A surface made largely of loops, where prolines and exposed backbone lie among charged side chains, poses an awkward problem: a binder must cover the nonpolar patches while compensating for the water it strips from polar groups. The site here belongs to thiamine-phosphate synthase from Cutibacterium avidum, and the binder is a two-helix miniprotein of 65 residues. All structures and binding effects described are computed, not measured.

Target sequence: MSRPDFDLSVYLVTDTAQCGGPEEIVETVRRAISGGVTLVQFRDHDLPDDEFVALGRRVRDVCDEIPLIIDDRVHLVAEIGADGAHVGQSDMPVAQARKVLGDNLLIGLSAQTPAHVEAALSHGPDVVDYLGVGALHATGTKPEAGELGLAAIRDVVDVSPWPVCVIGGVTASDAQDVARVGCDGLSVVSAICRNADPESNARELAQAWCHAKGR

Starting binder: MSEDEAEEAERRRALAEREGREILEKRKPVFERLGLSEADQEKFLAEFIKRLAREKEIADRARRQ

This is the structural model for those sequences.
Amino acid sequence: MSRPDFDLSVYLVTDTAQCGGPEEIVETVRRAISGGVTLVQFRDHDLPDDEFVALGRRVRDVCDEIPLIIDDRVHLVAEIGADGAHVGQSDMPVAQARKVLGDNLLIGLSAQTPAHVEAALSHGPDVVDYLGVGALHATGTKPEAGELGLAAIRDVVDVSPWPVCVIGGVTASDAQDVARVGCDGLSVVSAICRNADPESNARELAQAWCHAKGR
Amino acid sequence: MSEDEAEEAERRRALAEREGREILEKRKPVFERLGLSEADQEKFLAEFIKRLAREKEIADRARRQ
């Protein structure tokens, strides 16, 4: 079995509170997918593992053909039936995550600098599948992450052998600039979750991205 | 199926291959510094081409609609 095909174009990263809480998150994800989300990351900082798995399985069920990525908790990917994991620079090292997940699941990595890319590549070309780079804009969601300008993101893209999505304060208005620097997708939390209509918000992002890549 | 569709697919593949080779050349100094083999570099080239061709197919489909 090989790794699933995936598409970073419109990459929803959940935040349980922003997506309406545990009772709403599953329907929020379903509606976002109907609008054009191409990849989903289930991210929650608060739930104990057993509740995380239970909710993650429900999110899995509404993703259908859309791959589901688990944030941080690499050890729960198989139990949820997800398609891979995403780790940051202070989470499980990518080489270890690859050993846990085997060769047939996806690994995404947060990176902010060319040095982060080179460190990841030193483990071999098949460990990481994609990068998340950010924050594009300062956000209240992750204020300590800082802010990268487009030039810094381009520096990462220019050394990356893997596709790159951009995260952190991203909205549809960023699509042209992000595409121009060579990125492969838009990763969002609040642009889809904090508004009343996640389907319509996802559609706006998908249309903006498609236009940016077609031009 | 149609000859027009086959011609568009060939155009997308040719563009993706040219662009993928440009990406590989731009990345090559880093890859060589890290000691990546020719086989590893060819694998990345194949992935660049695959992504670029997929992106062009999506863009072409969107323009028809």
């Amino acid at each position: 079995m090989s790794r699933p095909d995936f598409d970073l174009s419109v990459y929803l990263v959940t935040d349980t509170a922003q997506c309406g809480g545990p009772e709403e998150i599953v329907e929020t994800v379903r509606r976002a997918i109907s609008g054009g989300v191409t990849l989903v990351q289930f991210r929650d900082h608060d739930l104990p593992d057993d509740e995380f798995v239970a909710l993650g399985r429900r999110v899995r069920d509404v993703c259908d053909e859309i791959p589901l990525i688990i944030d941080d908790r690499v050890h729960l990917v198989a139990e949820i039936g997800a398609d891979g994991a995403h780790v940051g620079q202070s989470d499980m090292p990518v080489a270890q995550a690859r050993k846990v997940l085997g060769d047939n699941l996806l690994i995404g990595l947060s990176a902010q600098t060319p040095a982060h890319v080179e460190a990841a590549l030193s483990h071999g070309p098949d460990v990481v599948d994609y990068l998340g780079v950010g924050a594009l804009h300062a956000t209240g969601t992750k204020p300590e992450a800082g802010e990268l300008g487009l030039a810094a993101i381009r520096d990462v893209v220019d050394v990356s052998p893997w596709p790159v999505c951009v995260i952190g304060g991203v909205t549809a208005s960023d699509a042209q600039d992000v595409a121009r620097v060579g990125c492969d997708g838009l990763s969002v939390v609040s642009a889809i979750c904090r508004n009343a209509d996640p389907e319509s918000n996802a559609r706006e992002l998908a249309q903006a991205w498609c236009h940016a890549k077609g031009r | 199926m149609s000859e027009d569709e086959a011609e568009e697919a060939e155009r997308r593949r040719a563009l993706a291959e040219r662009e993928g080779r440009e990406i590989l050349e731009k990345r090559k100094p880093v890859f060589e510094r890290l000691g990546l083999s020719e086989a590893d570099q060819e694998k990345f080239l194949a992935e660049f081409i695959k992504r670029l061709a997929r992106e062009k197919e999506i863009a072409d489909r969107a323009r028809r609609q």

The first trial, Glu55Arg in the binder's second helix, gives a poorer predicted binder than the start. Glu55 forms a salt bridge with target Lys213, though it also lies near the like-charged Asp184. The variant cannot be placed reliably on the target, so losing that bridge is only a plausible cause.

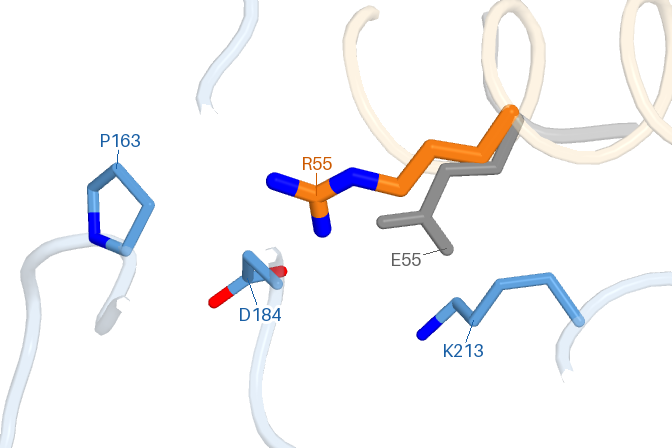
Glu55Arg laid onto the earlier pose, with the old side chain gray, the new one orange, and target Pro163, Asp184 and Lys213 blue. Dashes in these pictures mark polar contacts in a single prediction; the text goes by what most predictions agree on, which may be fewer bonds.

Arg27Gly, in the first helix, is also a poorer predicted binder. Arg27 hydrogen-bonds to the backbone of target Val157 and Ser160 and rests against Asp158. Glycine has no side chain to do either job, and no dependable binding arrangement emerges.

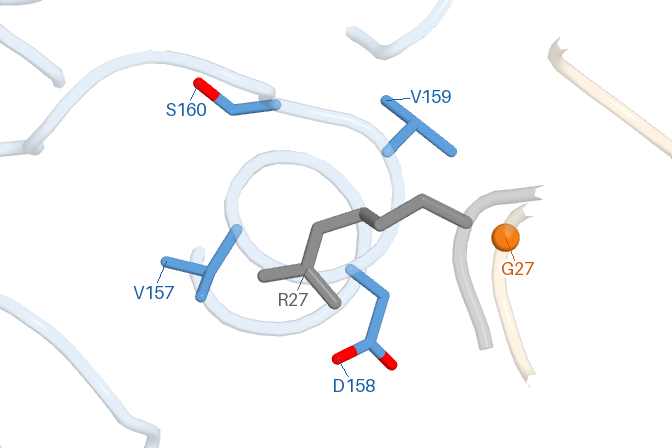
Arg27Gly laid onto the earlier pose, beside target Val157 to Ser160.

Arg27Gln likewise yields a poorer predicted binder, again with uncertain placement. Glutamine can donate hydrogen bonds but is shorter than arginine and neutral, which suggests that polarity alone is insufficient here. The start remains the incumbent, meaning the best design so far.

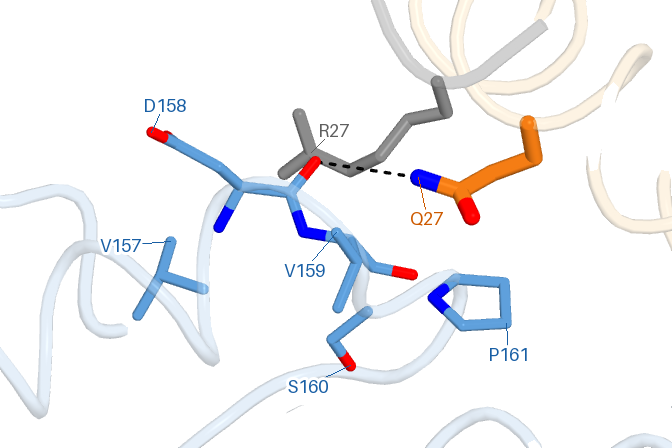
Arg27Gln beside target Val157 to Pro161.

Arg51Tyr, in the second helix, makes a far better predicted binder and becomes the incumbent. Arginine touches only target Pro163, whereas tyrosine lies against Phe6, Pro163 and Asp184 and hydrogen-bonds to the Leu8 backbone. A broad ring tipped with a hydroxyl seems to suit this mixed surface. The binder also shifts, bringing its Leu24 onto target Pro161 and breaking the salt bridge from its Lys50 to target Asp5, so the benefit may not be wholly local.

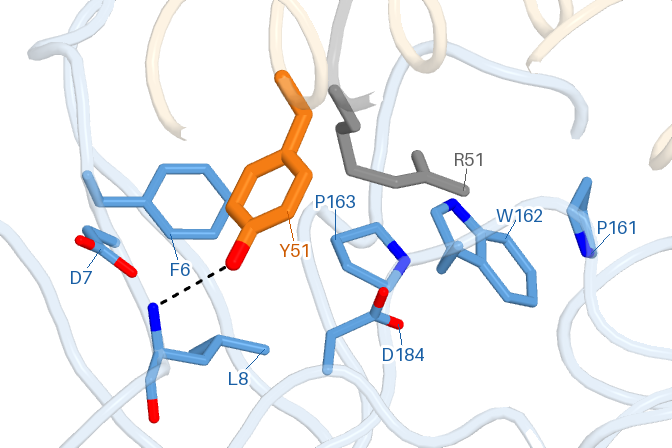
Arg51Tyr among target Phe6, Leu8, Pro163 and Asp184.

With Leu34Asn, in the first helix, the design is a far poorer predicted binder. Leucine sits against target Glu118 and Leu121, which asparagine only grazes. Although similar in size, a polar amide is probably a bad substitute for hydrocarbon against a nonpolar neighbour.

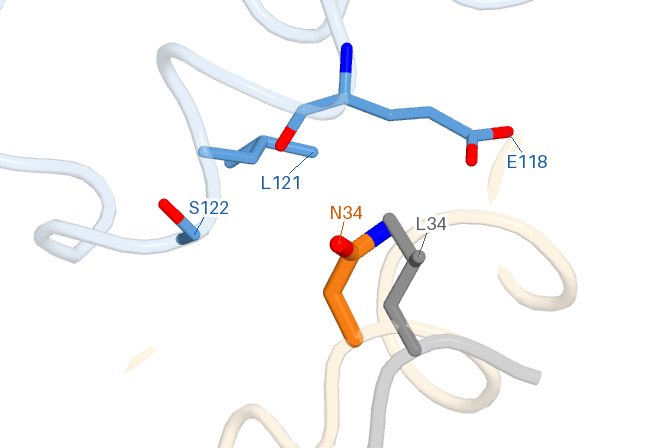
Leu34Asn beside target Glu118, Leu121 and Ser122.

Lys56Leu, in the second helix, produces a poorer predicted binder. Neither side chain keeps a steady hold on the target. Small changes appear elsewhere, including lost packing between binder Glu55 and target Arg215, but the contacts do not clearly explain the result.

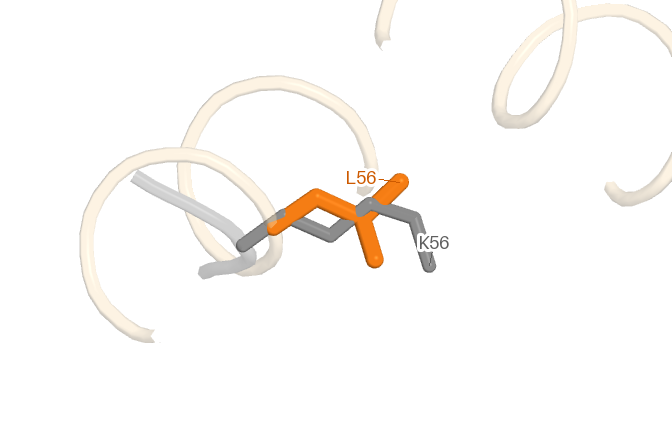
Lys56Leu, with no target residue close enough to draw.

Ile58Val, on the same helix, leaves predicted binding about the same, and the incumbent stays. Valine, one carbon smaller, nearly loses isoleucine's contact with target Asp7, suggesting that this contact contributes little.

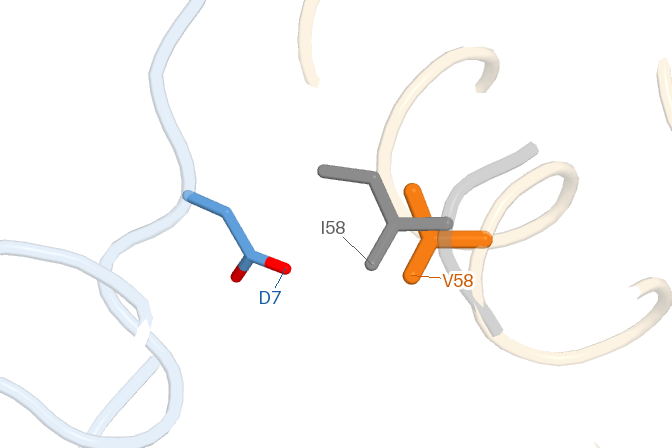
Ile58Val beside target Asp7.

Arg27Lys gives a better predicted binder and is carried forward alongside Tyr51. In the incumbent, arginine hydrogen-bonds to the backbone of target Val157, Asp158 and Ser160. Lysine keeps the bonds to Val157 and Ser160 and the packing against Asp158, but gives up contact with Val159. Elsewhere, binder Lys50 regains its salt bridge with target Asp5. Lysine preserves a long, positive hydrogen-bond donor, though its reduced local contacts do not explain its advantage.

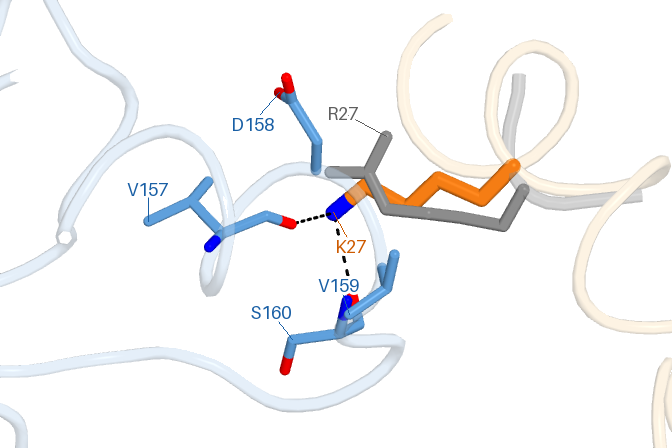
Arg27Lys beside target Val157 to Ser160.

Tyr51Lys results in a far poorer predicted binder. Lysine forms a salt bridge with target Asp184 but loses the ring's contacts with Phe6, Asp7, Leu8 and Pro163, including the backbone hydrogen bond, and the binder moves. A new charge pair apparently cannot repay the loss of so much fitted surface.

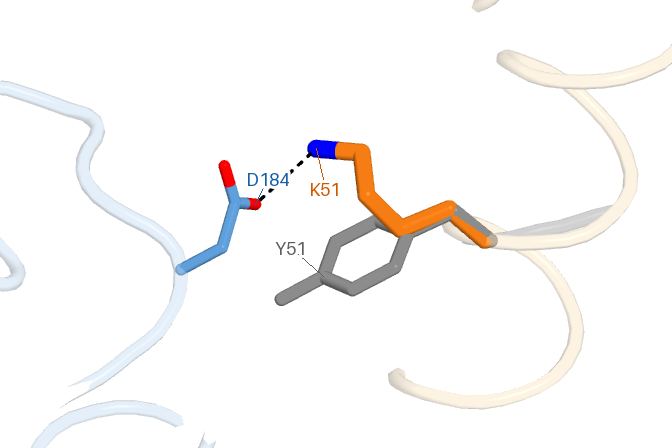
Tyr51Lys beside target Asp184, with the old binder laid onto the new pose.

Phe48Val, in the second helix, is a far poorer predicted binder too. Phe48 rests on target Pro163, a common pairing of aromatic and proline rings. The variant has no trustworthy placement. Valine may be too short to span the gap, and its branching near the backbone is less favorable in a helix.

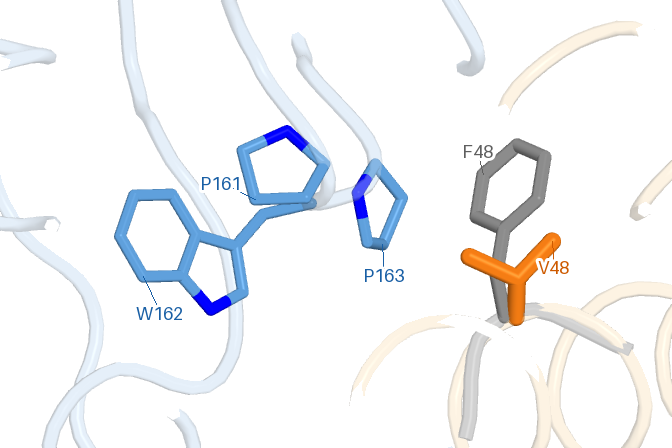
Phe48Val laid onto the earlier pose, beside target Pro161, Trp162 and Pro163.

Lys43Tyr, also in the second helix, makes a better predicted binder and joins the incumbent. Lysine touches target Pro125 and forms a salt bridge with Asp126, while tyrosine lies against both. Binder Phe31 gains contact with target Ser160, although some other contacts disappear. Covering this loop with a ring may be worth more than a charge pair that must compete with water.

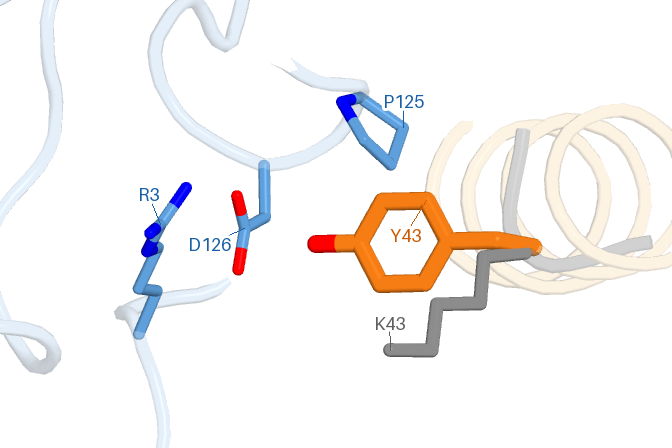
Lys43Tyr beside target Arg3, Pro125 and Asp126.

The replacement Glu55His leaves a far poorer predicted binder. In the current incumbent, Glu55 forms a salt bridge with target Arg215 and touches Asp7 despite their like charges. Histidine instead hydrogen-bonds to target Ser9 and leans on Lys213. Being mostly neutral, it probably cannot replace the attraction between an acid and these basic residues.

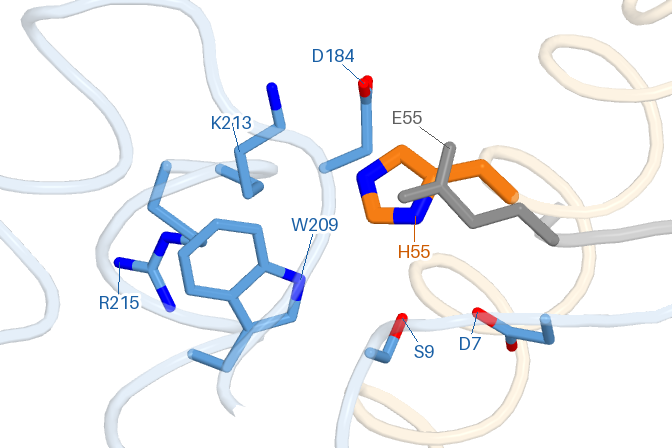
Glu55His among target Asp7, Ser9, Lys213 and Arg215.

Phe31Pro, in the first helix, gives a far poorer predicted binder. Phe31 covers target Ser160 and Pro161, and the variant finds no reliable position. Proline both removes the aromatic ring and tends to disrupt a helix, two effects this trial cannot separate.

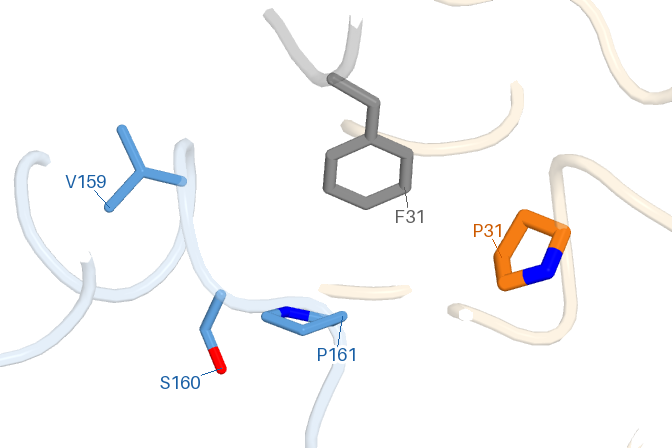
Phe31Pro laid onto the earlier pose, beside target Val159, Ser160 and Pro161.

With Lys27Ser, the design is a far poorer predicted binder. Serine hydrogen-bonds to the backbone of target Val159, but lysine's bonds to Val157 and Ser160 are gone. A new salt bridge from binder Lys26 to target Asp158 does not make up the difference. Together with glycine and glutamine, serine suggests that this position needs both reach and positive charge.

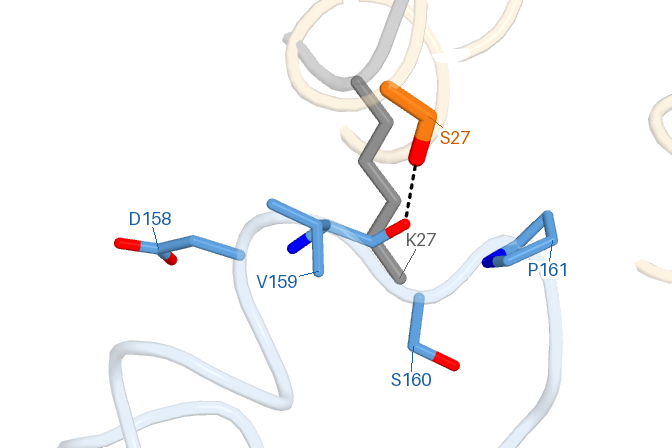
Lys27Ser beside target Asp158 to Pro161, with the old binder laid onto the new pose.

Glu55Arg, now made in the current incumbent, again yields a poorer predicted binder. Arginine gains a salt bridge with target Asp184, but loses the one with Arg215 and brings positive charge near both Lys213 and Arg215. In this patch of mixed charge, the basic residues appear to matter more.

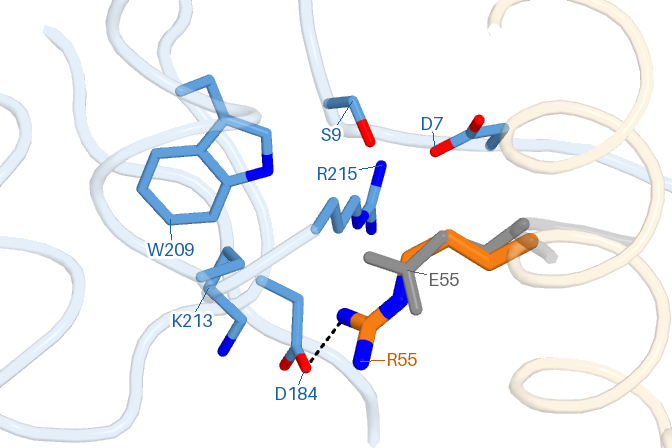
Glu55Arg among target Asp7, Asp184, Lys213 and Arg215.

Arg61Lys, toward the end of the second helix, is about as good a predicted binder as the incumbent and is not kept. Arginine's salt bridge with target Glu65 disappears, and lysine makes no lasting contact, so that bridge seems dispensable.

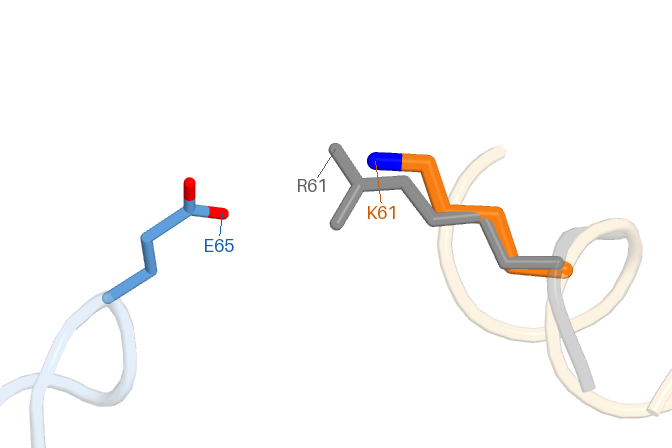
Arg61Lys beside target Glu65.

The best design overall is Arg27Lys+Lys43Tyr+Arg51Tyr, a far better predicted binder than the start, with a confidently modelled interface.

Final binder: MSEDEAEEAERRRALAEREGREILEKKKPVFERLGLSEADQEYFLAEFIKYLAREKEIADRARRQ

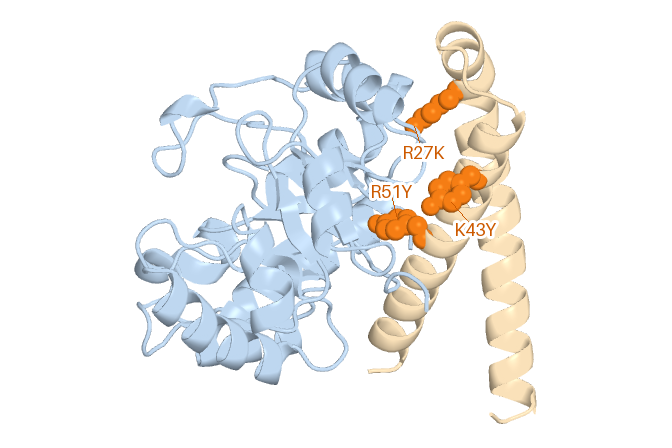
The whole final complex, with the target pale blue, the binder pale orange and the side chains that differ from the start as orange spheres.

For this target, the predictions favor aromatic side chains spread over its proline-bearing loops. Binder Phe31 covers target Pro161, Phe48 covers Pro163, and Tyr43 covers Pro125. Binder Phe44 also lies against these loops, though no trial tests it. The largest predicted gain comes from tyrosine at binder position 51, which combines broad packing with hydrogen bonds to the backbone of target Leu8 and, in the final design, Asp184.

Around these rings, the predictions favor a long positive side chain at binder position 27, preferably lysine, to reach the backbone of target Val157 and Ser160. They also favor nonpolar leucine at binder position 34 and acidic glutamate at 55, near target Lys213 and Arg215. Binder positions 58 and 61 tolerate the conservative replacements tried, while 56 does better as lysine than as leucine. The computed results argue against removing the aromatic rings, putting proline at 31, using a short or neutral residue at 27, making 34 polar, or giving up the acid at 55. They also argue against trading extensive packing for a salt bridge.